User: How does this starting nanobody sit on its target, a DUF2442 domain-containing protein from the Terrabacteria group?

Target: MFEFNGIVYADTPEELLKITEAKVTGRKMMLLTFSSGEQRVFDAEILKGEVFEPLEDDTIFENFTIVHGVITWMNEEIDCAPEYMYDHSYPYSYEELA

Starting design: QVQLVESGGGLVQPGGSLRLSCAASGFTSRIIAMGWYRQAPGKQRELVARFIGGRYTLYADSVKGRFTISGDNAKNTVYLQMNSLKPEDTAVYYCNANIASGRGAGDAYNYWGQGTQVTVSS

Computed backbone of the complex, before any changes:
């Protein structure tokens, strides 16, 4: 949806959730920071199917890039929608020990 | 020095049960996730189950309904209850832990255990 003269029109793109930072924290595990500022843990083991099979190689998985807020691998041959990653991630809380 | 100490592997007959445990020590930070991977001869290492944030679980399709991961957060220990074991479950089972590093940074490090053999054979 998009806005023109205060009117929101149907068929605008959904608000695009973007990934602003990412870090591989373990085997097929990522800590993602979203454009909202929220941090979430994404377990990429949920990614199944032939297109994602190269991610079983840790070096490929670790060699990701963020292109226009989207996590990509293998020169953008593999990607995963930020909305999908958000919907299938877990809240991250980080607490300093006293 | 972070250590992961695994136990509970062994030889069992088809249809039997085993319980694996993995205790993590040597850190002062939060455990993000702990879990189990396995590797059979000639195969790639694969996820079995993961215990995330001390309460969320993820299972490989091949073990759903048969295996249960649980944890004792006070002991930094994760357990894998393996029921209805099949010959295809034969593998070395590795404990894996993803542990936050230090304070405030949001960094984390990945640790592996030495592995414990599970053999399902008649």
């Amino acid at each position: 949806m998009f806005e023109f003269n205060g009117i929101v029109y149907a068929d605008t793109p959904e608000e695009l959730l973007k990934i602003t930072e990412a870090k591989v924290t373990g085997r097929k595990m990522m800590l993602l920071t979203f454009s909202s500022g929220e941090q979430r843990v994404f377990d990429a083991e949920i990614l199944k199917g032939e297109v994602f099979e190269p991610l079983e190689d840790d070096t490929i998985f670790e060699n990701f890039t963020i292109v226009h807020g989207v996590i990509t691998w293998m020169n953008e041959e593999i990607d995963c929608a930020p909305e999908y990653m958000y919907d299938h991630s877990y809240p991250y809380s980080y607490e300093e020990l006293a | 020095q972070v250590q992961l100490v695994e136990s509970g592997g062994g030889l069992v007959q088809p249809g039997g049960s085993l319980r694996l445990s993995c205790a993590a020590s040597g850190f002062t930070s939060r455990i993000i996730a702990m879990g189990w991977y396995r590797q059979a001869p000639g195969k790639q290492r694969e996820l079995v189950a993961r215990f995330i944030g001390g309460r969320y679980t993820l299972y490989a399709d091949s073990v759903k309904g048969r295996f249960t991961i649980s944890g004792d957060n006070a002991k930094n220990t994760v357990y894998l209850q393996m029921n209805s074991l099949k010959p295809e479950d034969t593998a070395v089972y590795y404990c894996n832990a993803n542990i936050a590093s230090g304070r405030g940074a949001g960094d984390a490090y990945n640790y592996w255990g030495q592995g414990t053999q599970v053999t399902v054979s008649s």

Reply: All structures and binding effects here come from computed models of the complex, not from measurements. Numbering is sequential along each chain.

In CDR2, binder Arg50 forms a salt bridge with target Asp43, while Ile52 and Tyr56 lie against target Tyr90. CDR1 places Ile32 on target Val41 and Tyr92, and CDR3 covers target Thr25 and Gly26. The framework joins in through Tyr37, Leu47 and Trp112, around target Arg27 and Glu45. Each trial modifies the best design so far, called the reference.

User: What does S29N/R30T do?

Reply: In CDR1, Ser29 has no stable contact and Arg30 only grazes target Ser93 and Glu95. Predicted binding is essentially unchanged, so the reference stays. Asn29 remains free and Thr30 rests on target Leu97, apparently trading one peripheral contact for another.

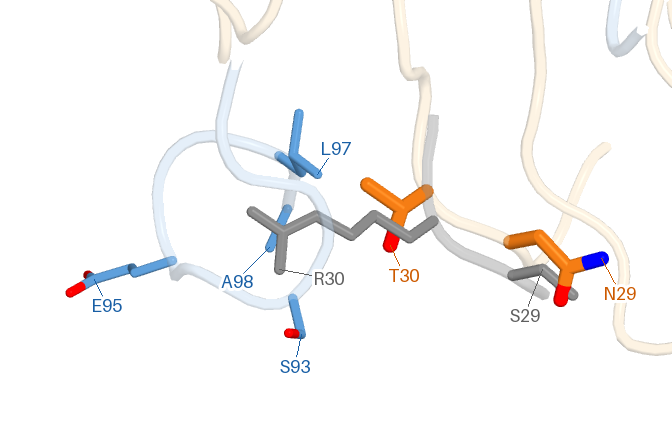
S29N/R30T near target Ser93, Glu95 and Leu97, with old side chains gray, new ones orange and target residues blue. Each close-up shows one of several predicted models, with close polar atoms joined by dashes; only those that persist from model to model count as bonds in the text.

User: And R30T/R103V?

Reply: Besides Arg30, this replaces CDR3's Arg103, which brushes target Tyr94 and Ala98. Predicted affinity is about the same, and neither change is kept. Thr30 hydrogen-bonds to the backbone of target Leu97, and Val103 finds no lasting partner. Binder Ile32 and Ala105 also reach target Thr25 and Leu31, respectively, without evident benefit.

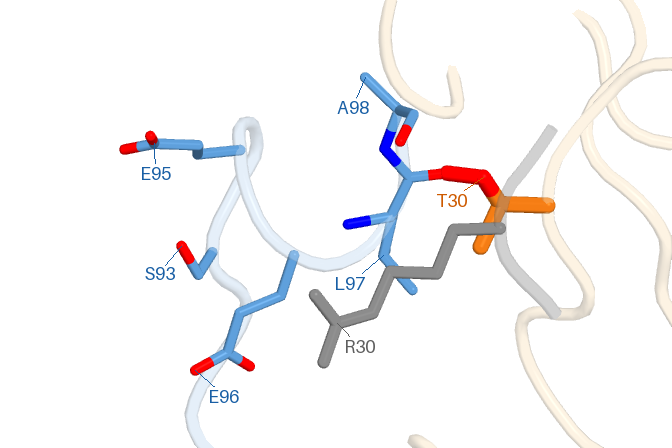
R30T with target Ser93, Glu95 and Leu97.

User: What about L58R?

Reply: Leu58 in CDR2 lies against target Asp43. The variant is predicted to bind about as well, leaving the reference in place. Arginine might seem a natural partner for aspartate, but the pose is too uncertain to show a salt bridge.

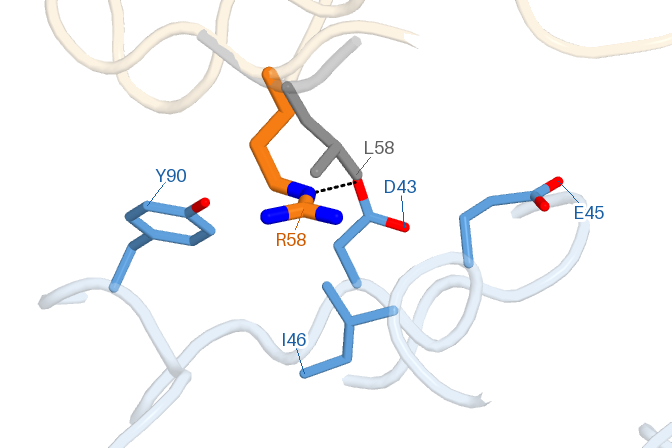
L58R with target Asp43, Glu45 and Ile46.

User: How does N98I/A108Q fare?

Reply: Both CDR3 residues touch target Thr25, and Asn98 hydrogen-bonds to its side chain and backbone. Predicted binding is reduced, and the pair is dropped. No reliable pose emerges, though isoleucine's side chain cannot make those bonds and glutamine may crowd the site.

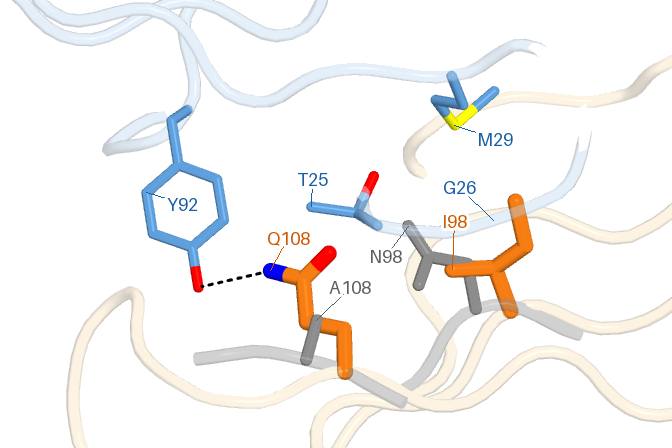
N98I/A108Q with target Thr25, Gly26 and Met29.

User: What happens with Y56I?

Reply: Tyr56 in CDR2 rests on target Tyr90 and Pro91. This change is expected to hurt binding and is not kept. Isoleucine's placement is uncertain, but a flat aromatic ring probably fits those two target rings better than a shorter, branched side chain.

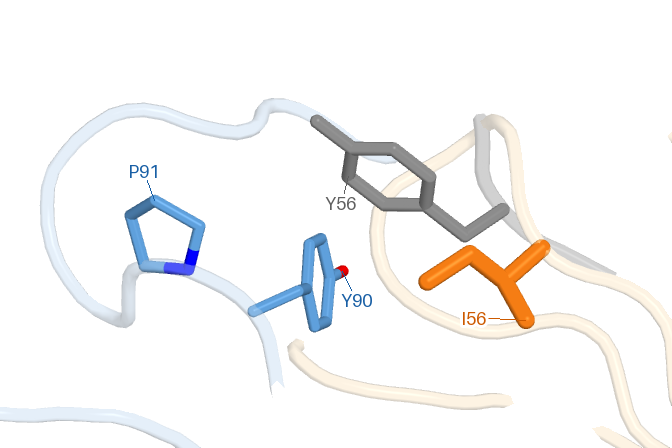
Y56I with target Tyr90 and Pro91.

User: And R30P/N98D?

Reply: Binder Arg30 skims target Ser93 and Glu95, while Asn98 bonds to target Thr25. Predicted affinity is lower, so the reference holds. The geometry is unresolved. Proline could distort CDR1, or aspartate could put an unpaired charge in the interface.

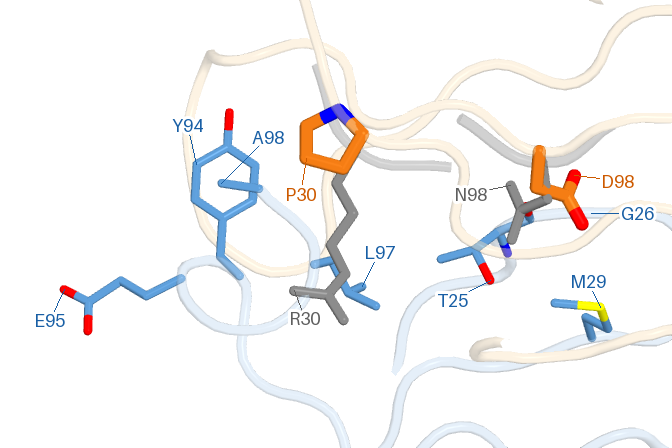
R30P/N98D with target Thr25, Met29, Glu95 and Leu97.

User: What does R103D do?

Reply: It reverses the charge of a CDR3 residue that lightly touches target Tyr94 and Ala98. Predicted binding is unchanged, as is the reference. Asp103 still grazes target Tyr94, suggesting that charge matters little at this edge.

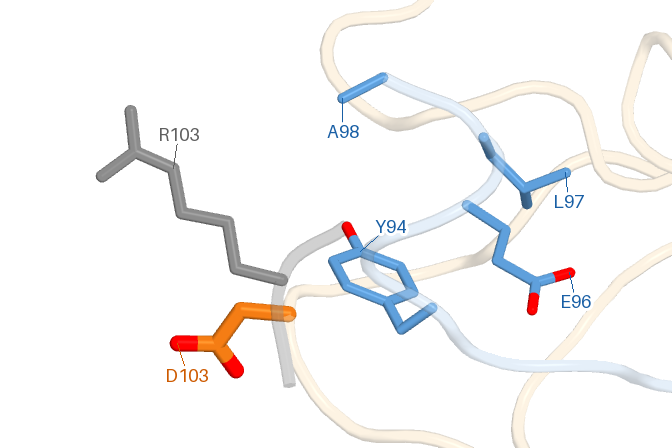
R103D with target Tyr94, Glu96 and Ala98.

User: How about S29I/R50D?

Reply: Binder Ser29 has no regular partner, whereas Arg50 pairs with target Asp43, lies on target Met29 and bonds to the backbone of target Arg27. The variant is predicted to bind worse and is set aside. It has no dependable pose. Swapping a salt bridge for two facing acids is the likely cause, although R50D is not tested alone.

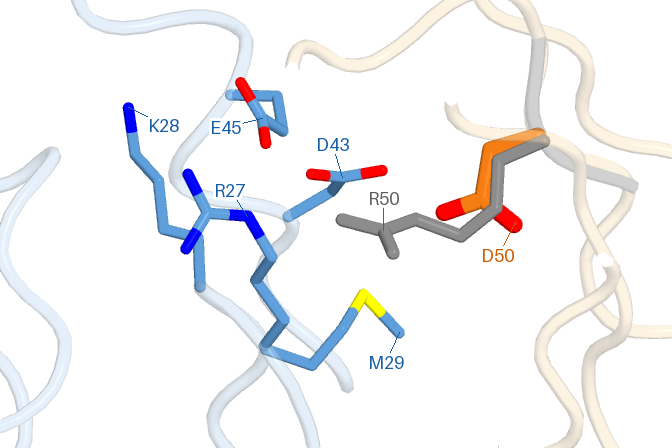
R50D overlaid on the reference pose, with target Arg27, Met29 and Asp43.

User: What about L58R/Y109D?

Reply: Binder Leu58 contacts target Asp43, and Tyr109 in CDR3 just reaches target Thr25. Predicted affinity stays about level, and neither change is adopted. The new side chains cannot be placed reliably, so contacts offer no explanation.

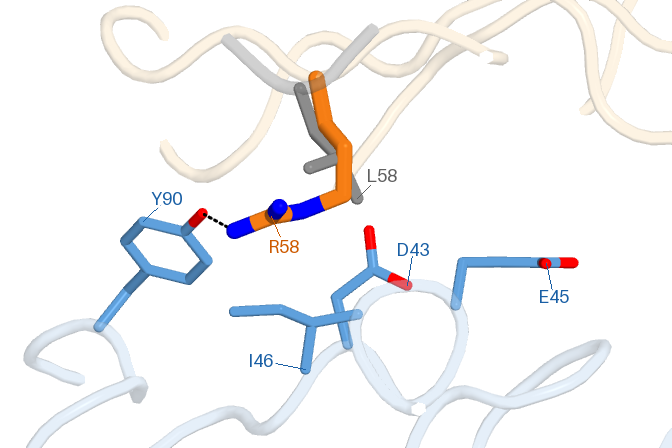
L58R with target Asp43, Ile46 and Tyr90.

User: And I32V/G104A?

Reply: Binder Ile32 sits on target Val41 and Tyr92, while Gly104 in CDR3 brushes target Tyr94. Together the changes are expected to reduce affinity, so both are discarded. The pose is uncertain. Valine may fill the hydrophobic patch less fully, or alanine may restrict the loop.

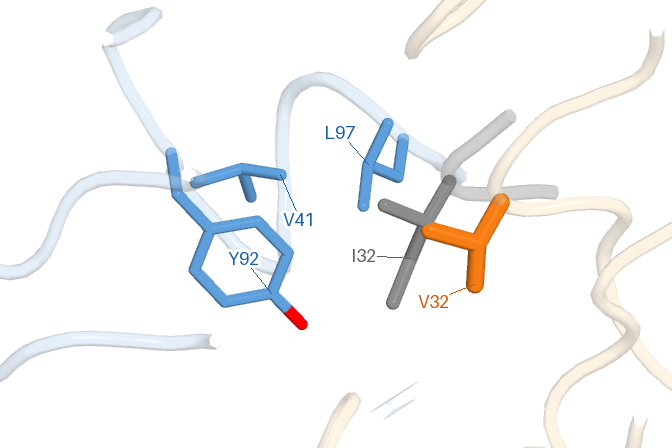
I32V with target Val41, Tyr92 and Leu97.

User: What comes of I52P/G102M?

Reply: Binder Ile52 lies against target Asp43 and Tyr90, and Gly102 in CDR3 has no consistent contact. Predicted binding is reduced, leaving the starting design as the reference. No trustworthy pose is available, but proline could disturb CDR2, and losing glycine could stiffen CDR3.

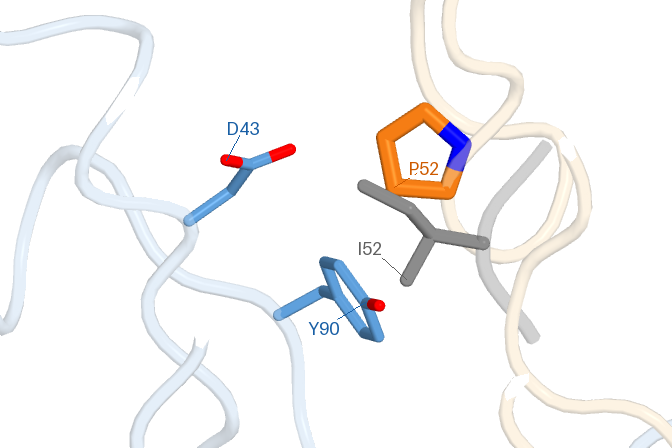
I52P with target Asp43 and Tyr90.

User: What does G53L do?

Reply: Gly53 in CDR2 makes no stable contact with the target. Predicted affinity is much higher, and this variant becomes the reference. Leu53 nestles against target Val41, Tyr90 and Tyr92, probably covering a hydrophobic surface that glycine leaves open. The gain comes even though binder Asn98 loses its bond to the backbone of target Thr25.

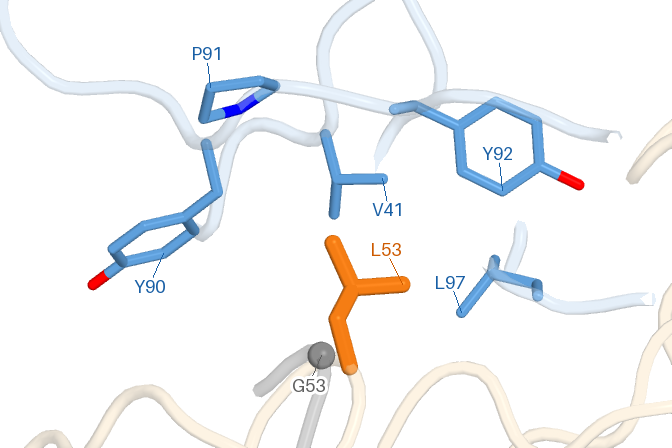
G53L with target Val41, Tyr90 and Tyr92.

User: How does I32V/N98S fare?

Reply: Binder Ile32 now touches target Thr25 and Val41, and Asn98 simply rests on target Thr25. Predicted binding is improved, so both changes are carried forward. Val32 keeps the contact with target Val41, Ser98 hydrogen-bonds to the backbone of target Thr25, and binder Tyr37 gains packing against target Glu45. The restored bond may explain the result, but neither change is isolated.

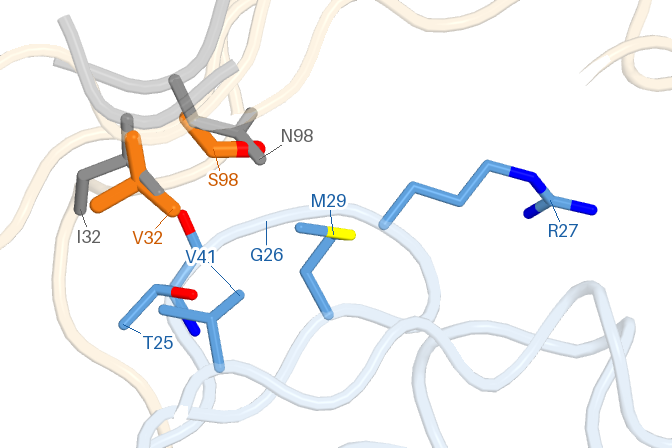
I32V/N98S with target Thr25, Met29 and Val41.

User: And L53R/Y56T?

Reply: In this reference, Leu53 covers target Val41 and Tyr92, and Tyr56 meets target Tyr90. The variant is predicted to bind far worse and is dropped. Its pose is unreliable, but placing a charge on the hydrophobic patch while removing an aromatic ring plausibly undermines CDR2's fit.

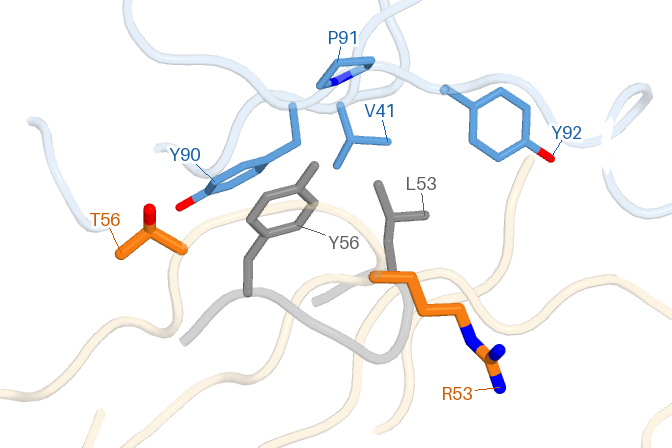
L53R/Y56T overlaid on the reference pose, with target Val41, Tyr90 and Tyr92.

User: What about A105S/Y109N?

Reply: In CDR3, Ala105 has no lasting contact and Tyr109 lies on target Thr25. Predicted binding is about the same, so the reference stands. Ser105 grazes target Val24 and Glu62, while Asn109 stays on target Thr25 and bonds to the backbone of target Val24. Binder Arg30 reaches target Leu97, but binder Asp107 nears target Glu62, and that repulsion may offset the additions.

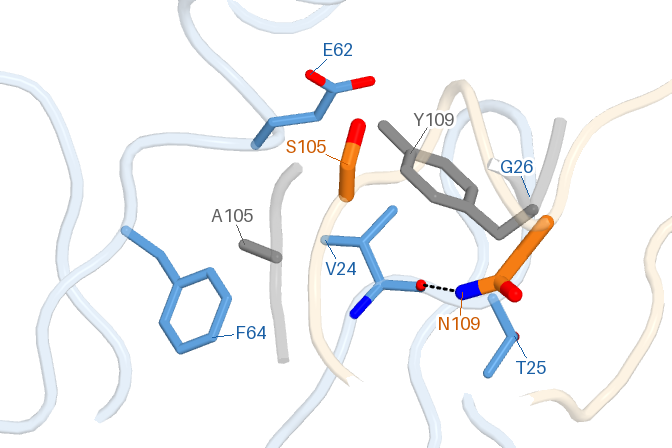
A105S/Y109N with target Val24, Thr25 and Glu62.

User: What happens with N110D?

Reply: Asn110 in CDR3 lies against target Gly26 and Arg27, bonding to the latter's backbone. The change is expected to neither help nor hurt, and is not kept. Asp110 preserves those contacts, which may be why its proximity to the like-charged target Asp58 is tolerated.

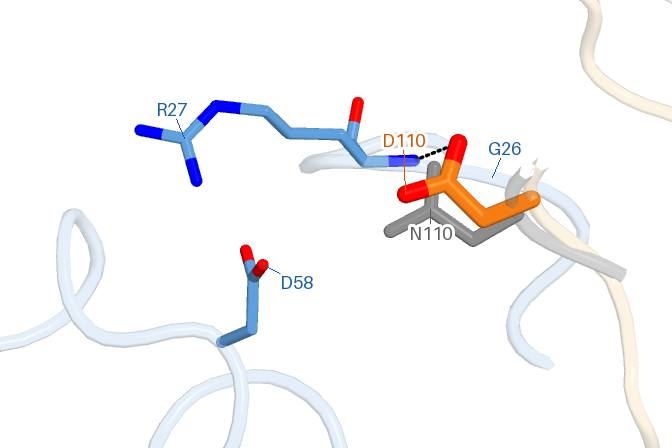
N110D with target Gly26, Arg27 and Asp58.

User: And S98T/S101T?

Reply: Binder Ser98 bonds to the backbone of target Thr25, and Ser101 uses its own backbone to bond to target Lys23. Predicted affinity is much lower, so both serines stay. In the variant, both bonds vanish and the pose shifts, with Thr98 merely resting on target Thr25. Binder Arg30 moves from target Tyr92 to Leu97, and binder Tyr37 loses its packing against target Glu45. Either added methyl group could be disrupting a close fit.

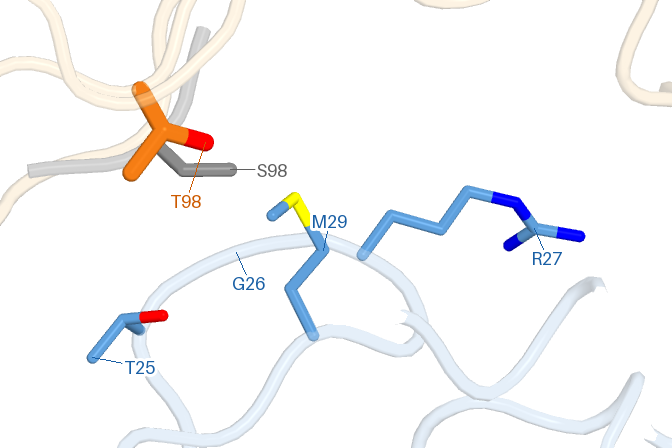
S98T with target Thr25, Gly26 and Met29.

User: What does V32I/A105S do?

Reply: Binder Val32 touches only target Val41, and Ala105 has no steady partner. The pair is expected to enhance affinity and gives the new reference. Ile32 spans target Thr25, Val41 and Tyr92, and binder Ser98 gains contact with target Met29. Since Ser105 remains unengaged, isoleucine's reach is a plausible reason, though an effect of serine on the loop cannot be excluded.

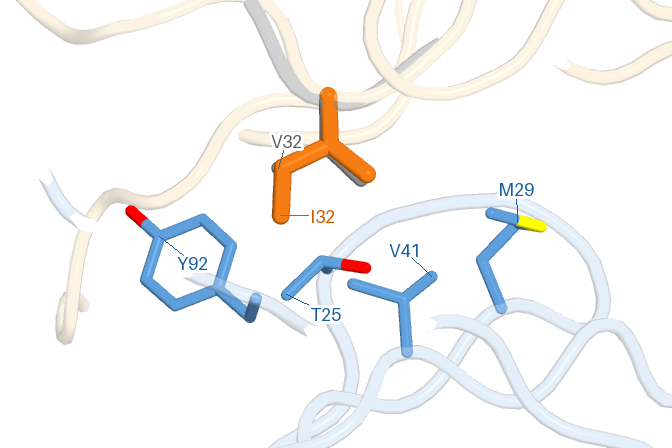
V32I with target Thr25, Val41 and Tyr92.

User: How about I32V/R55P?

Reply: Binder Ile32 bridges target Thr25, Val41 and Tyr92, while Arg55 in CDR2 has no stable contact. Predicted binding is sharply reduced, and the reference stays. Val32 meets target Leu97 instead, and Pro55 remains free. Binder Ile52 gains target Met29, but binder Arg30, Ser98 and Ile99 lose their links to target Tyr92, Met29 and Thr25, respectively. Because an earlier reference accommodates Val32, proline may be reshaping CDR2, though the effects cannot be separated.

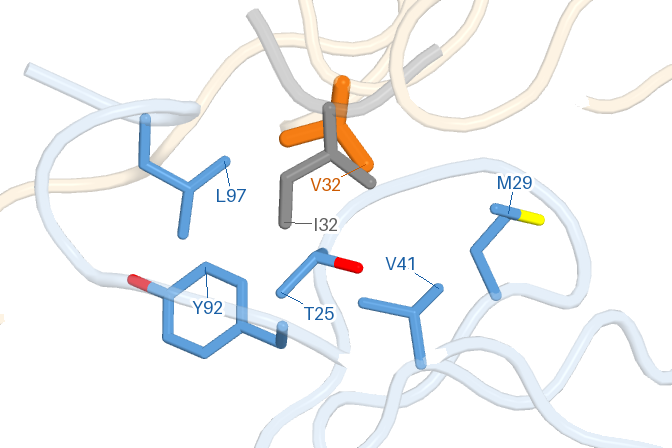
I32V with target Thr25, Val41, Tyr92 and Leu97.

User: Which design is best overall?

Reply: The starting design with G53L/N98S/A105S, which is predicted to bind far better than the original and has a confidently modelled interface.

Final design: QVQLVESGGGLVQPGGSLRLSCAASGFTSRIIAMGWYRQAPGKQRELVARFILGRYTLYADSVKGRFTISGDNAKNTVYLQMNSLKPEDTAVYYCNASIASGRGSGDAYNYWGQGTQVTVSS

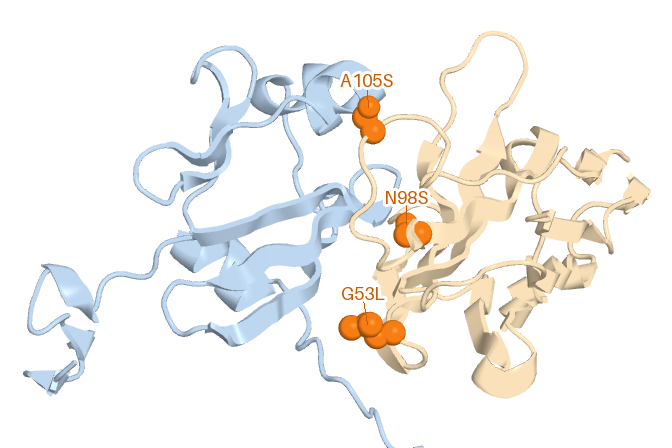
The whole final complex, with the target pale blue, the binder pale orange and side chains that differ from the start as orange spheres.

User: What does this target want from a binder?

Reply: The predictions favor hydrophobic cover over target Val41, Tyr90 and Tyr92. Single changes give the clearest support for leucine at binder position 53 and aromatic tyrosine at 56. Isoleucines at 32 and 52 complete that surface, although their evidence comes from paired changes and is mixed at 32.

Around this patch, the favored design keeps binder Arg50 paired with target Asp43, and framework Tyr37, Leu47 and Trp112 around target Arg27 and Glu45. CDR3 fits closely, with a small serine at 98 against target Met29, a backbone bond from Ile99 to target Thr25, and Tyr109 and Asn110 along target residues 24 to 27.

The predictions argue against shrinking binder Tyr56 and, less certainly because the changes come in pairs, against an acid at 50, a charge at 53, proline in CDR2, and isoleucine, threonine or aspartate at 98. Binder positions 58, 103, 109 and 110 accept the substitutions tried, as does position 30 with threonine, but without a predicted gain.